Changing a designed minibinder against immunity protein 8

The target is immunity protein 8 from Pasteurellaceae, and the binder is a 91-residue minibinder.

Target sequence: MRAELKFIDFNGNIATKEDAQLLMCNPEYYLPLCLAIGEKDVDGSDYFYVDVYSLEYIEKKKVFLGSKSIVCSLDDFDELENQIREIISSIEGNFWEDILKILRELFRWEYEDHKFLEMP

Starting binder sequence: MIVVYVPPSLSEAVAERLKRLVERLLGEPVEVVFDPDADPAPFASPDGKVRVPHRRGPPGEPDFLEVRVDGRRAYLPLDDDPAAALYVLPR

This is the structural model for those sequences.
Amino acid sequence: MRAELKFIDFNGNIATKEDAQLLMCNPEYYLPLCLAIGEKDVDGSDYFYVDVYSLEYIEKKKVFLGSKSIVCSLDDFDELENQIREIISSIEGNFWEDILKILRELFRWEYEDHKFLEMP
Amino acid sequence: MIVVYVPPSLSEAVAERLKRLVERLLGEPVEVVFDPDADPAPFASPDGKVRVPHRRGPPGEPDFLEVRVDGRRAYLPLDDDPAAALYVLPR
């Protein structure tokens, strides 16, 4: 079983892929992403969040304590997306739970703090 | 009239509930068309006004469709049990 990036969701302050590309033209960019990740060739995905920081953004901070983040020297969103897709497609396991464990180390899972719902 | 393309794997019961939900949200007729090329992206109308990503539920809960219409969201469980729709309603 392999992980697959289904799409990158644009439904926040960055409303389109074109907006993300324009943001990356600023050499000190910060680009929060929502990744829709699921099982390869199977419908369905969970949302995972990652923060992308440009190299110059990090240099301006001087000290950076990163978690669930990518430091990126690229200015092309399609190239960044392809690199993220390759990373995700390399993740495999016997069960989804094995893959999910790896994904939760790299990204913030949408259900990370999910509480048990009472059954009706 | 709005047309929404969905994968053939979607059950007819869920497709009918999707149709009614999108009709309610848009206030105009909707047709759901089964299309093998509609996968894997969020199901969408050709004009992009309707997007319907397939989402996995939290552990122990069914998968669902996230129905997006004009910046509004609704959730439709992928469970053929009509009572299961209550799992996505506000608590």

Structures and effects alike are computed, not measured: each effect comes from comparing how a structure prediction model rates the interface before and after a change.

The first mutant has asparagine in place of Arg55. This binder residue sits in strand 4, where it packs on the target's Tyr47 and forms a salt bridge with the target's Glu110. The modelled interface deteriorates severely, and the starting design stays the baseline. The model does not settle on a placement for the new residue, so its contacts can't be read. A likely reason is charge: asparagine is neutral and cannot replace arginine's salt bridge with Glu110.

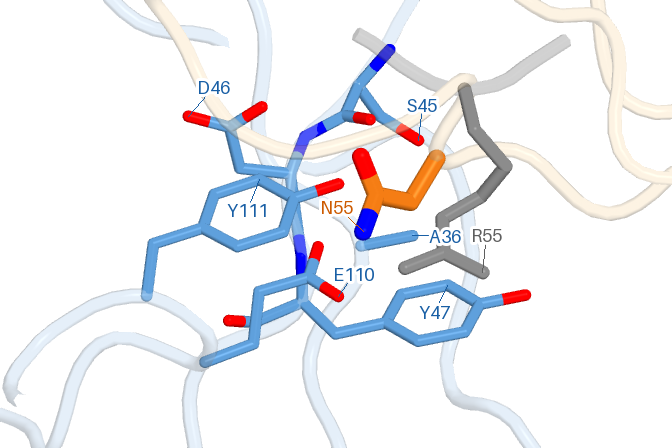
Asparagine in place of Arg55, laid onto the earlier design's pose, with target residues Ala36, Ser45, Asp46, Tyr47, Glu110 and Tyr111; the old side chain is gray, the new one orange and the target's residues blue. Each close-up shows one of several predicted models, with close polar atoms joined by dashes; the discussion ignores those that don't recur across predictions.

The next mutant combines three loop mutations: glutamic acid in place of Asp39, glutamine in place of Arg56 and arginine in place of Pro58. Binder Asp39 has no steady contact. Arg56 pairs with the target's Glu39, packs on Gly44, Ser45, Asp46 and Trp96, and makes backbone hydrogen bonds to Ser45 and Tyr111. Pro58 packs on the target's Tyr111 and His114. Together the mutations are predicted to weaken binding greatly, so the baseline is unchanged. None of the new residues is placed reliably. Neutral glutamine cannot keep the salt bridge with Glu39, which may contribute, but the three effects can't be separated.

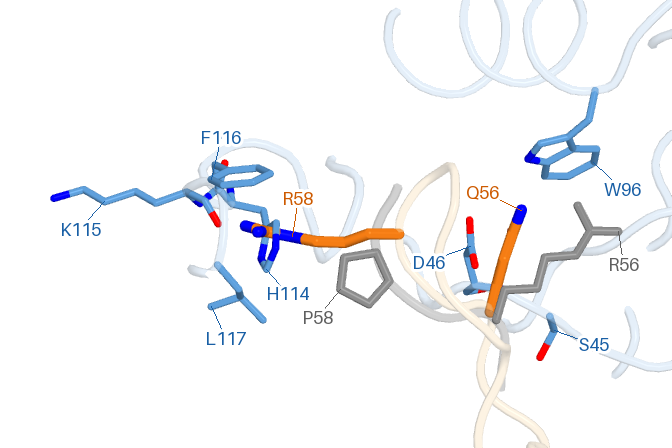
Glutamine in place of Arg56 and arginine in place of Pro58, laid onto the earlier design's pose, with target residues Ser45, Asp46, Trp96, His114, Lys115, Phe116 and Leu117.

Another triple mutant has glutamic acid in place of Asp39, phenylalanine in place of Pro42 and glycine in place of Pro58. Pro42, in strand 3, packs on the target's Phe7; Pro58 again covers Tyr111 and His114. This mutant ranks far lower than the baseline, which is kept. Its new contacts are too uncertain to describe. Glycine has no side chain with which to cover Tyr111 and His114, a plausible part of the loss, though the other two mutations may share in it.

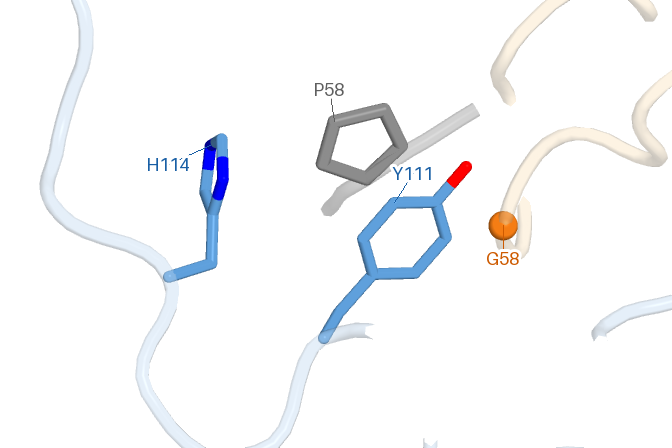
Glycine in place of Pro58, laid onto the earlier design's pose, with target residues Tyr111 and His114.

Now a single mutation: histidine in place of Tyr87, a loop residue with no steady contact to the target. The predicted interface is essentially unchanged, and the baseline remains the starting design. His87 also makes no steady contact. The salt bridge between binder Arg56 and target Glu39 disappears from the model, yet the ranking barely registers it; the contacts don't explain why.

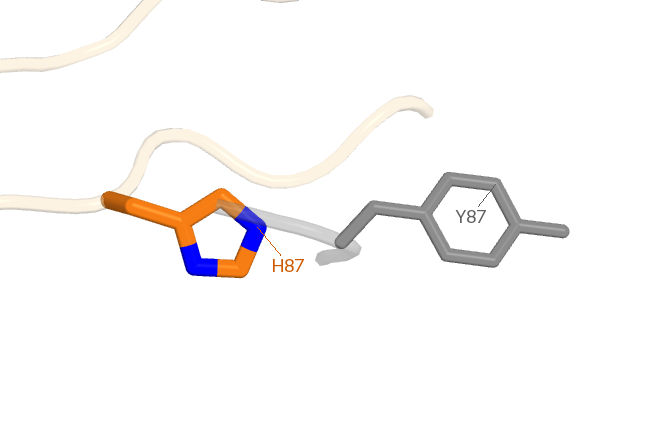
Histidine in place of Tyr87, with the old binder laid onto the new pose; no target residue is close enough to be drawn.

In the following mutant, arginine takes the place of Pro42 and phenylalanine the place of His54. Pro42 packs on target Phe7, while His54, in strand 4, packs on Asp43 and Gly44 and shares a backbone-to-backbone hydrogen bond with Ser45. The mutant ranks lower, and the baseline stands. Neither replacement has a dependable position. Arginine brings a charge to a spot that faces the nonpolar ring of Phe7, which may be unfavorable, but the result belongs to the pair.

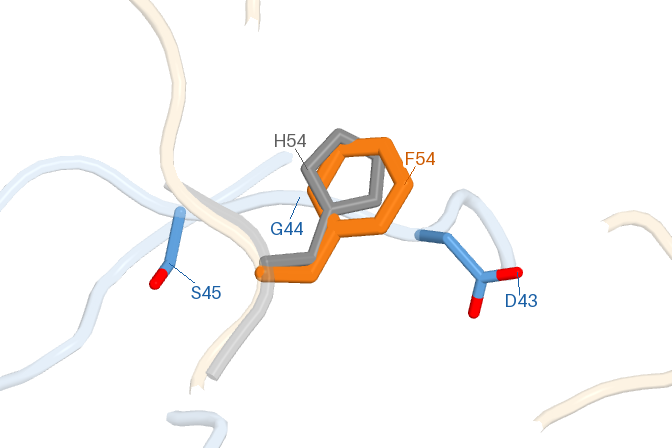
Phenylalanine in place of His54, with target residues Asp43, Gly44 and Ser45.

Positions 56 and 58 change again, with tyrosine in place of Arg56 and methionine in place of Pro58. The baseline arginine still has its salt bridge with target Glu39 and its packing around Gly44 to Asp46 and Trp96; the proline still lies against Tyr111 and His114. The modelled interface worsens dramatically, and the mutant is set aside. The model is unsure where both new side chains go. Tyrosine offers size and an aromatic ring but no positive charge for Glu39, which probably matters, although methionine's share is unknown.

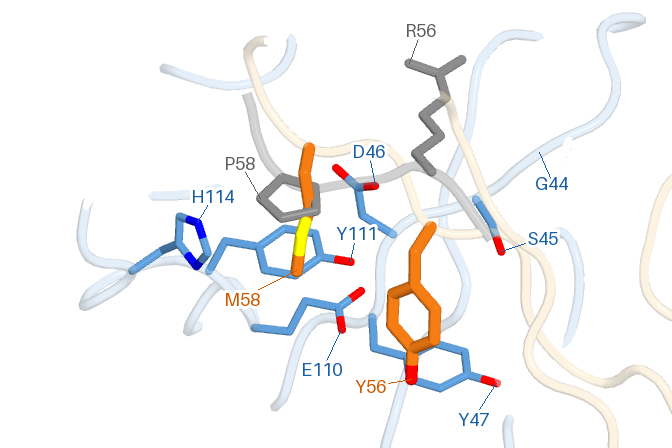
Tyrosine in place of Arg56 and methionine in place of Pro58, laid onto the earlier design's pose, with target residues Gly44, Ser45, Asp46, Tyr47, Glu110, Tyr111 and His114.

Next come histidine in place of Glu66 and phenylalanine in place of Arg91. Glu66, in strand 5, hydrogen-bonds to the target's Tyr47; Arg91, in a loop, has no steady contact. Binding is predicted to weaken by a large margin, leaving the baseline as it was. No trustworthy contacts can be listed for either new residue. Histidine can also hydrogen-bond, so lost polarity alone doesn't account for the drop, and the two mutations remain entangled.

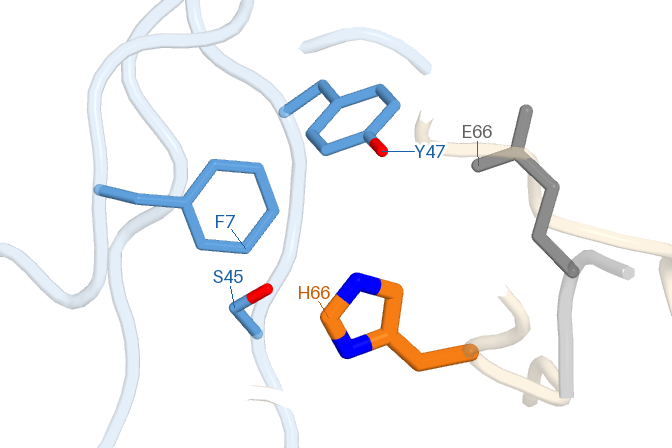
Histidine in place of Glu66, laid onto the earlier design's pose, with target residues Phe7, Ser45 and Tyr47.

Position 42 now changes alone, to glutamine in place of Pro42, the residue that packs on target Phe7. The modelled interface improves, and this mutant becomes the baseline. Gln42 keeps the packing on Phe7, while neighboring binder Pro40 now packs on target Asp43. That added contact may account for some of the gain.

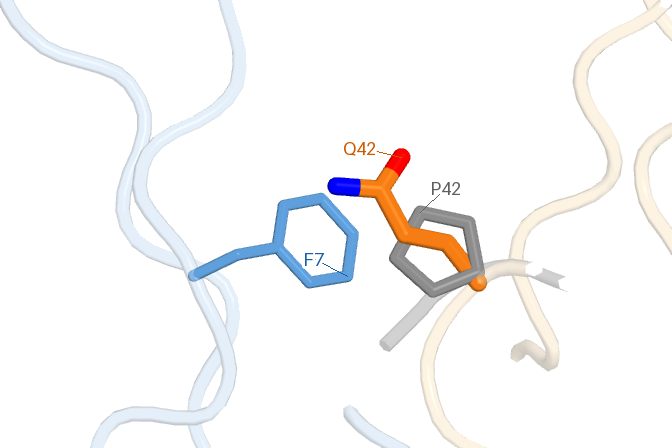
Glutamine in place of Pro42, with target residue Phe7.

Building on that design, a double mutant has lysine in place of Ser9 and asparagine in place of Ala41, both in loops. Ser9 only grazes target Asp43; Ala41 packs on Lys6 and Phe7. The pair is predicted to strengthen binding and is carried forward. Lys9 forms a salt bridge with Asp43. Asn41 still packs on Lys6, gives up Phe7, and uses its side chain to hydrogen-bond to the backbone of Gly44. Opposite charges at Lys9 and Asp43 probably help, but the two mutations are not tested apart.

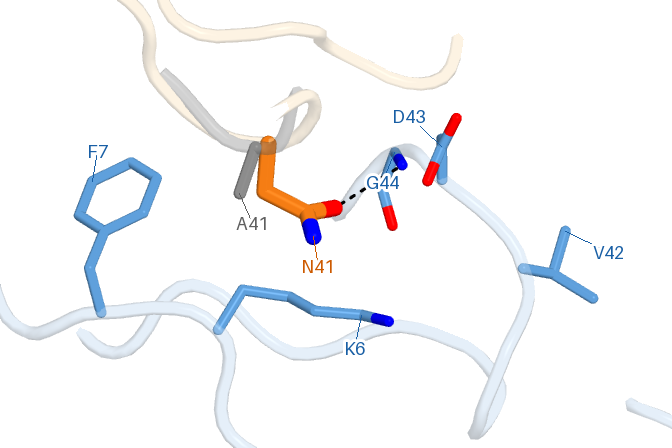
Asparagine in place of Ala41, with target residues Lys6, Phe7, Val42, Asp43 and Gly44.

The next mutant has alanine in place of Leu26, alanine in place of Pro46 and methionine in place of Pro53. Leu26, in helix 1, and Pro46, in a loop, have no steady contact; Pro53, in strand 4, packs on target Phe7. The mutant ranks higher and becomes the new baseline. Met53 remains against Phe7, and Asn41 packs there again too. Methionine's longer nonpolar side chain plausibly suits that ring. The alanines still touch nothing, so the contacts don't show what they contribute.

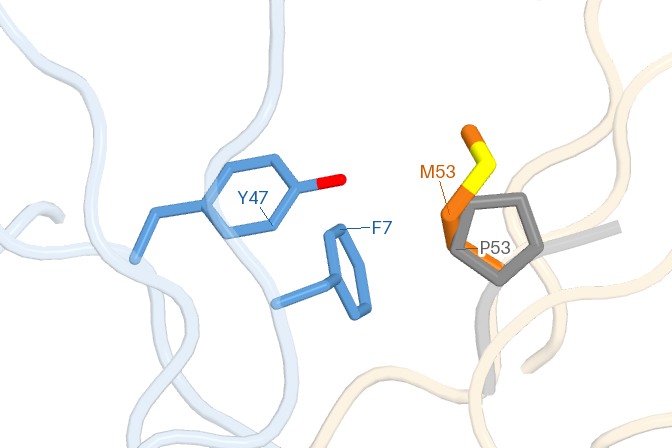
Methionine in place of Pro53, with target residues Phe7 and Tyr47.

Two arginines change together, with tyrosine in place of both Arg55 and Arg68. Arg55 packs on target Tyr47 and pairs with Glu110; Arg68, in strand 5, pairs with Asp9 and packs on Asn11. The predicted interface suffers a very large loss, and the baseline holds. Neither tyrosine is positioned with confidence. The mutant removes two positive charges that face acidic target residues, the simplest explanation for the drop.

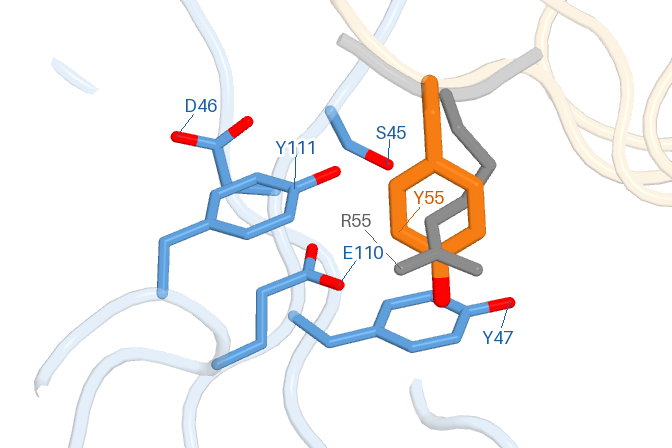
Tyrosine in place of Arg55, laid onto the earlier design's pose, with target residues Ser45, Asp46, Tyr47, Glu110 and Tyr111.

In another mutant, glycine stands in place of binder Asp37, a loop residue without steady target contact. The ranking hardly moves, so the mutation is not carried forward. Gly37 is equally remote from the interface, which fits the flat result.

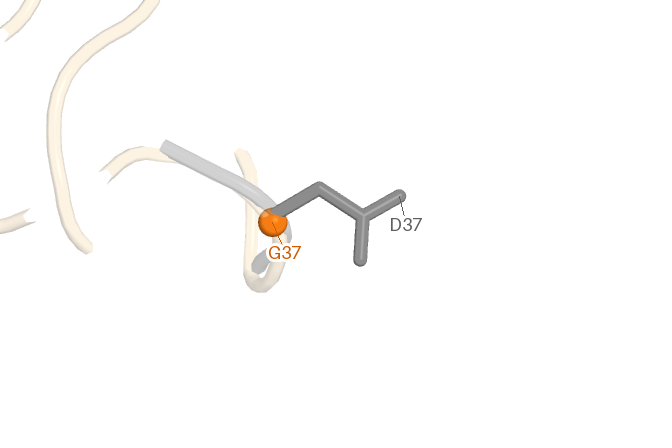
Glycine in place of Asp37; no target residue is close enough to be drawn.

Alanine then replaces both Val6, in strand 1, and Leu21, in helix 1. Neither original residue has a steady contact with the target. The modelled interface is much the same, and the baseline is retained. The alanines make no steady contact either, so the interface has little reason to change.

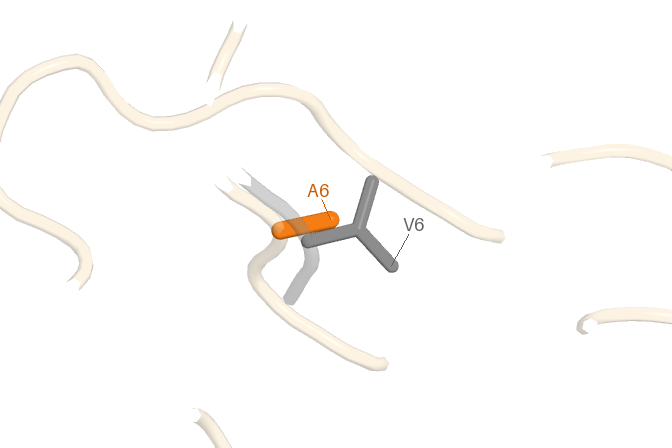
Alanine in place of Val6; no target residue is close enough to be drawn.

The next pair is proline in place of Arg55 and glutamic acid in place of Asp63. Arg55 again packs on target Tyr47 and pairs with Glu110, while loop residue Asp63 comes only marginally near target Asp43. This mutant ranks far below the baseline, which survives. The new placements are unreliable. Uncharged proline cannot pair with Glu110, a likely contributor, though Glu63 changes at the same time.

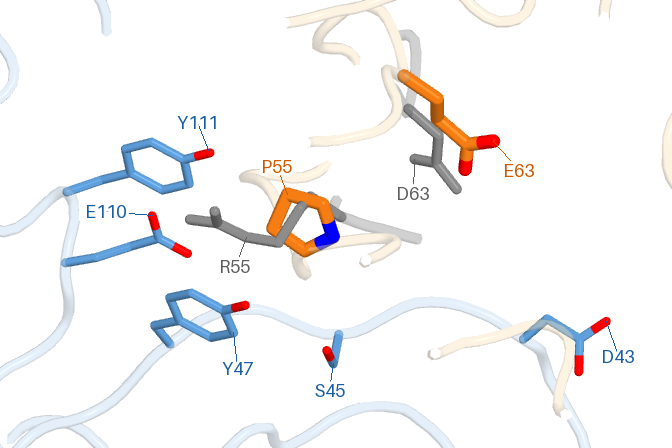
Proline in place of Arg55 and glutamic acid in place of Asp63, laid onto the earlier design's pose, with target residues Asp43, Ser45, Tyr47, Glu110 and Tyr111.

A triple mutant has valine in place of Gln42, isoleucine in place of Phe64 and tyrosine in place of Arg68. Gln42 packs on target Phe7, Phe64 slightly touches Tyr111, and Arg68 pairs with Asp9 and packs on Asn11. Binding is predicted to be much weaker, and the baseline stays. Here the contacts are readable: Val42 still packs on Phe7, but Ile64 and Tyr68 have no steady contact. Losing the charge pair with Asp9 is a probable factor, not an isolated one.

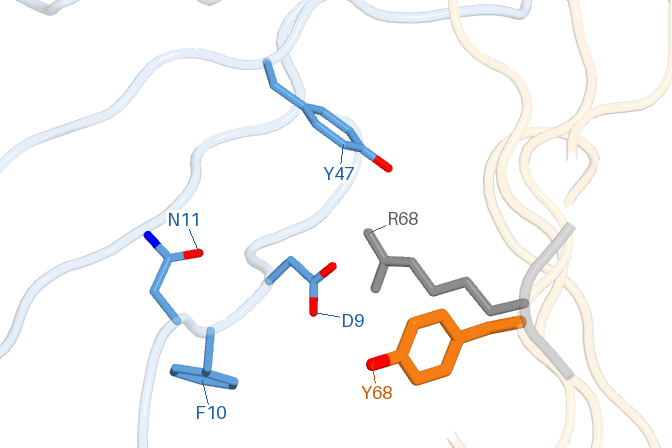
Tyrosine in place of Arg68, with target residues Asp9, Phe10, Asn11 and Tyr47.

Isoleucine now takes the place of Arg56, and histidine the place of Glu61. In the current baseline, Arg56 packs on Gly44, Ser45, Asp46 and Trp96, with backbone hydrogen bonds to Ser45 and Tyr111; Glu61 just brushes His114. The mutant ranks lower and is dropped. Ile56 keeps the packing and the bond to Ser45 but loses the one to Tyr111. His61 makes no steady contact, Pro58 leaves Tyr111 and His114, and Pro59 leaves Trp109. The decline may reflect this wider loss of loop contacts.

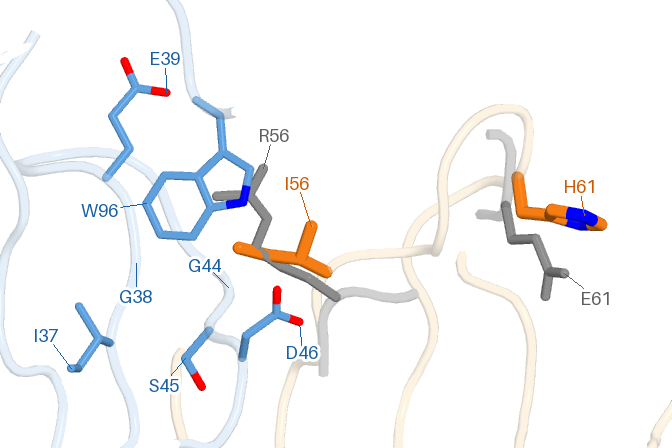
Isoleucine in place of Arg56 and histidine in place of Glu61, with target residues Ile37, Gly38, Glu39, Gly44, Ser45, Asp46 and Trp96.

The same loop carries the next two mutations, histidine in place of Gly57 and leucine in place of Glu61. Gly57 lightly touches target Asp46 and Tyr111, and Glu61 lies at the edge of His114. The modelled interface deteriorates, so the baseline persists. Neither new residue holds a steady contact; Arg56 loses its backbone bond to Tyr111, Pro58 its packing on His114, and Pro59 its packing on Trp109. The bulkier side chain at position 57 may disturb the loop, but leucine at 61 could also be involved.

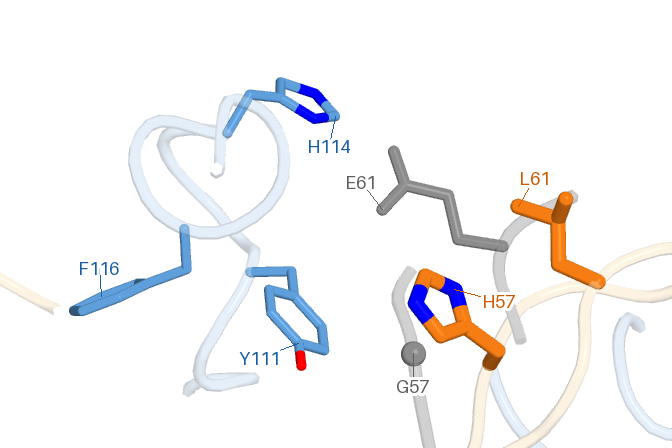
Histidine in place of Gly57 and leucine in place of Glu61, with target residues Tyr111, His114 and Phe116.

Proline in place of Asp63 is combined with valine in place of Leu76. Asp63 barely reaches target Asp43; Leu76, in strand 6, has no steady contact. The pair is predicted to improve binding and becomes the baseline. Neither new residue touches the target steadily, and Arg56 even loses its backbone bond to Tyr111. Removing a negative charge near acidic Asp43 may help, though Val76 can't be ruled out as a contributor.

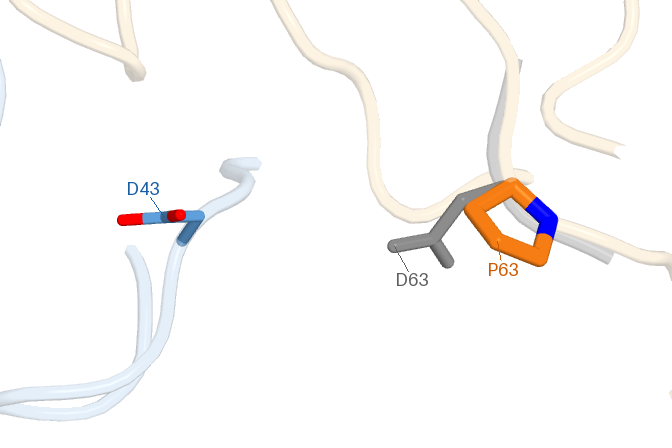
Proline in place of Asp63, with target residue Asp43.

On this baseline, glycine replaces Met1 and leucine replaces Glu61. Met1 has no steady contact, whereas Glu61 now hydrogen-bonds to target His114. The mutant ranks lower and is not kept. Gly1 and Leu61 make no steady contact, and Pro58 no longer packs on His114. Nonpolar leucine cannot supply the lost hydrogen bond, a reasonable explanation for at least part of the decline.

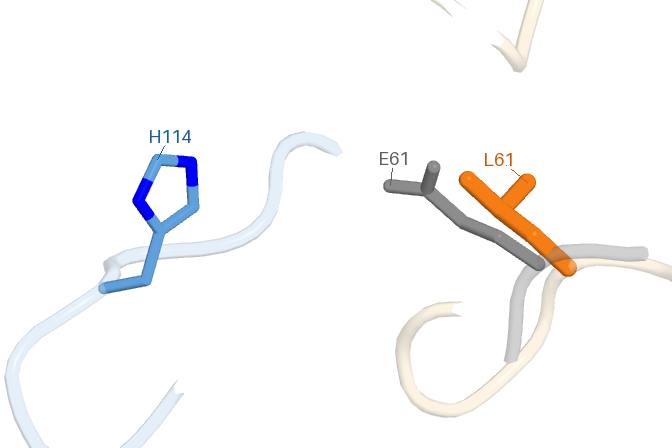
Leucine in place of Glu61, with target residue His114.

The best design overall is therefore the mutant with Pro63 and Val76, which also carries Lys9, Ala26, Asn41, Gln42, Ala46 and Met53. It ranks far above the starting design, and its predicted interface is confident.

Final binder sequence: MIVVYVPPKLSEAVAERLKRLVERLAGEPVEVVFDPDADPNQFASADGKVRVMHRRGPPGEPPFLEVRVDGRRAYVPLDDDPAAALYVLPR

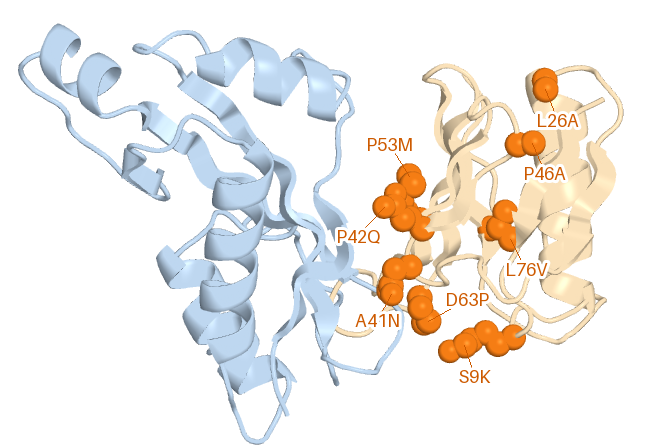
The whole final complex, with the target pale blue, the binder pale orange and the side chains that differ from the start shown as orange spheres.

What does this target want from a binder? The predictions favor positive side chains opposite its acidic residues. The clearest case is position 55: arginine pairs with Glu110, and asparagine alone is enough to cause a large predicted loss. Tyrosine and proline there also accompany large losses, each alongside another mutation. Arginine at 68, facing Asp9, looks similarly valuable, but tyrosine replaces it only in combinations. Lysine at 9 suits Asp43, while a negative residue at 63 is probably best avoided.

Around Phe7, the predictions favor side chains that pack without bringing a charge: glutamine at 42, supported by a mutation made alone, and methionine at 53, supported only within a group. Asparagine at 41 adds a hydrogen bond to Gly44's backbone. Packing on Phe7 is not sufficient by itself, since the mutant with Val42 keeps it and still ranks far lower.

From 54 to 61, the predictions favor keeping His54, Arg56, Gly57, Pro58, Pro59 and Glu61, which together cover the target from Asp43 to Trp96 and on to Phe116. Every mutant altering this stretch ranks lower, but always with several mutations at once, so the importance of each residue remains uncertain. Glu66, which bonds to Tyr47, deserves the same caution. Positions 6, 21, 37 and 87, away from the interface, tolerate the mutations tried without a meaningful predicted change.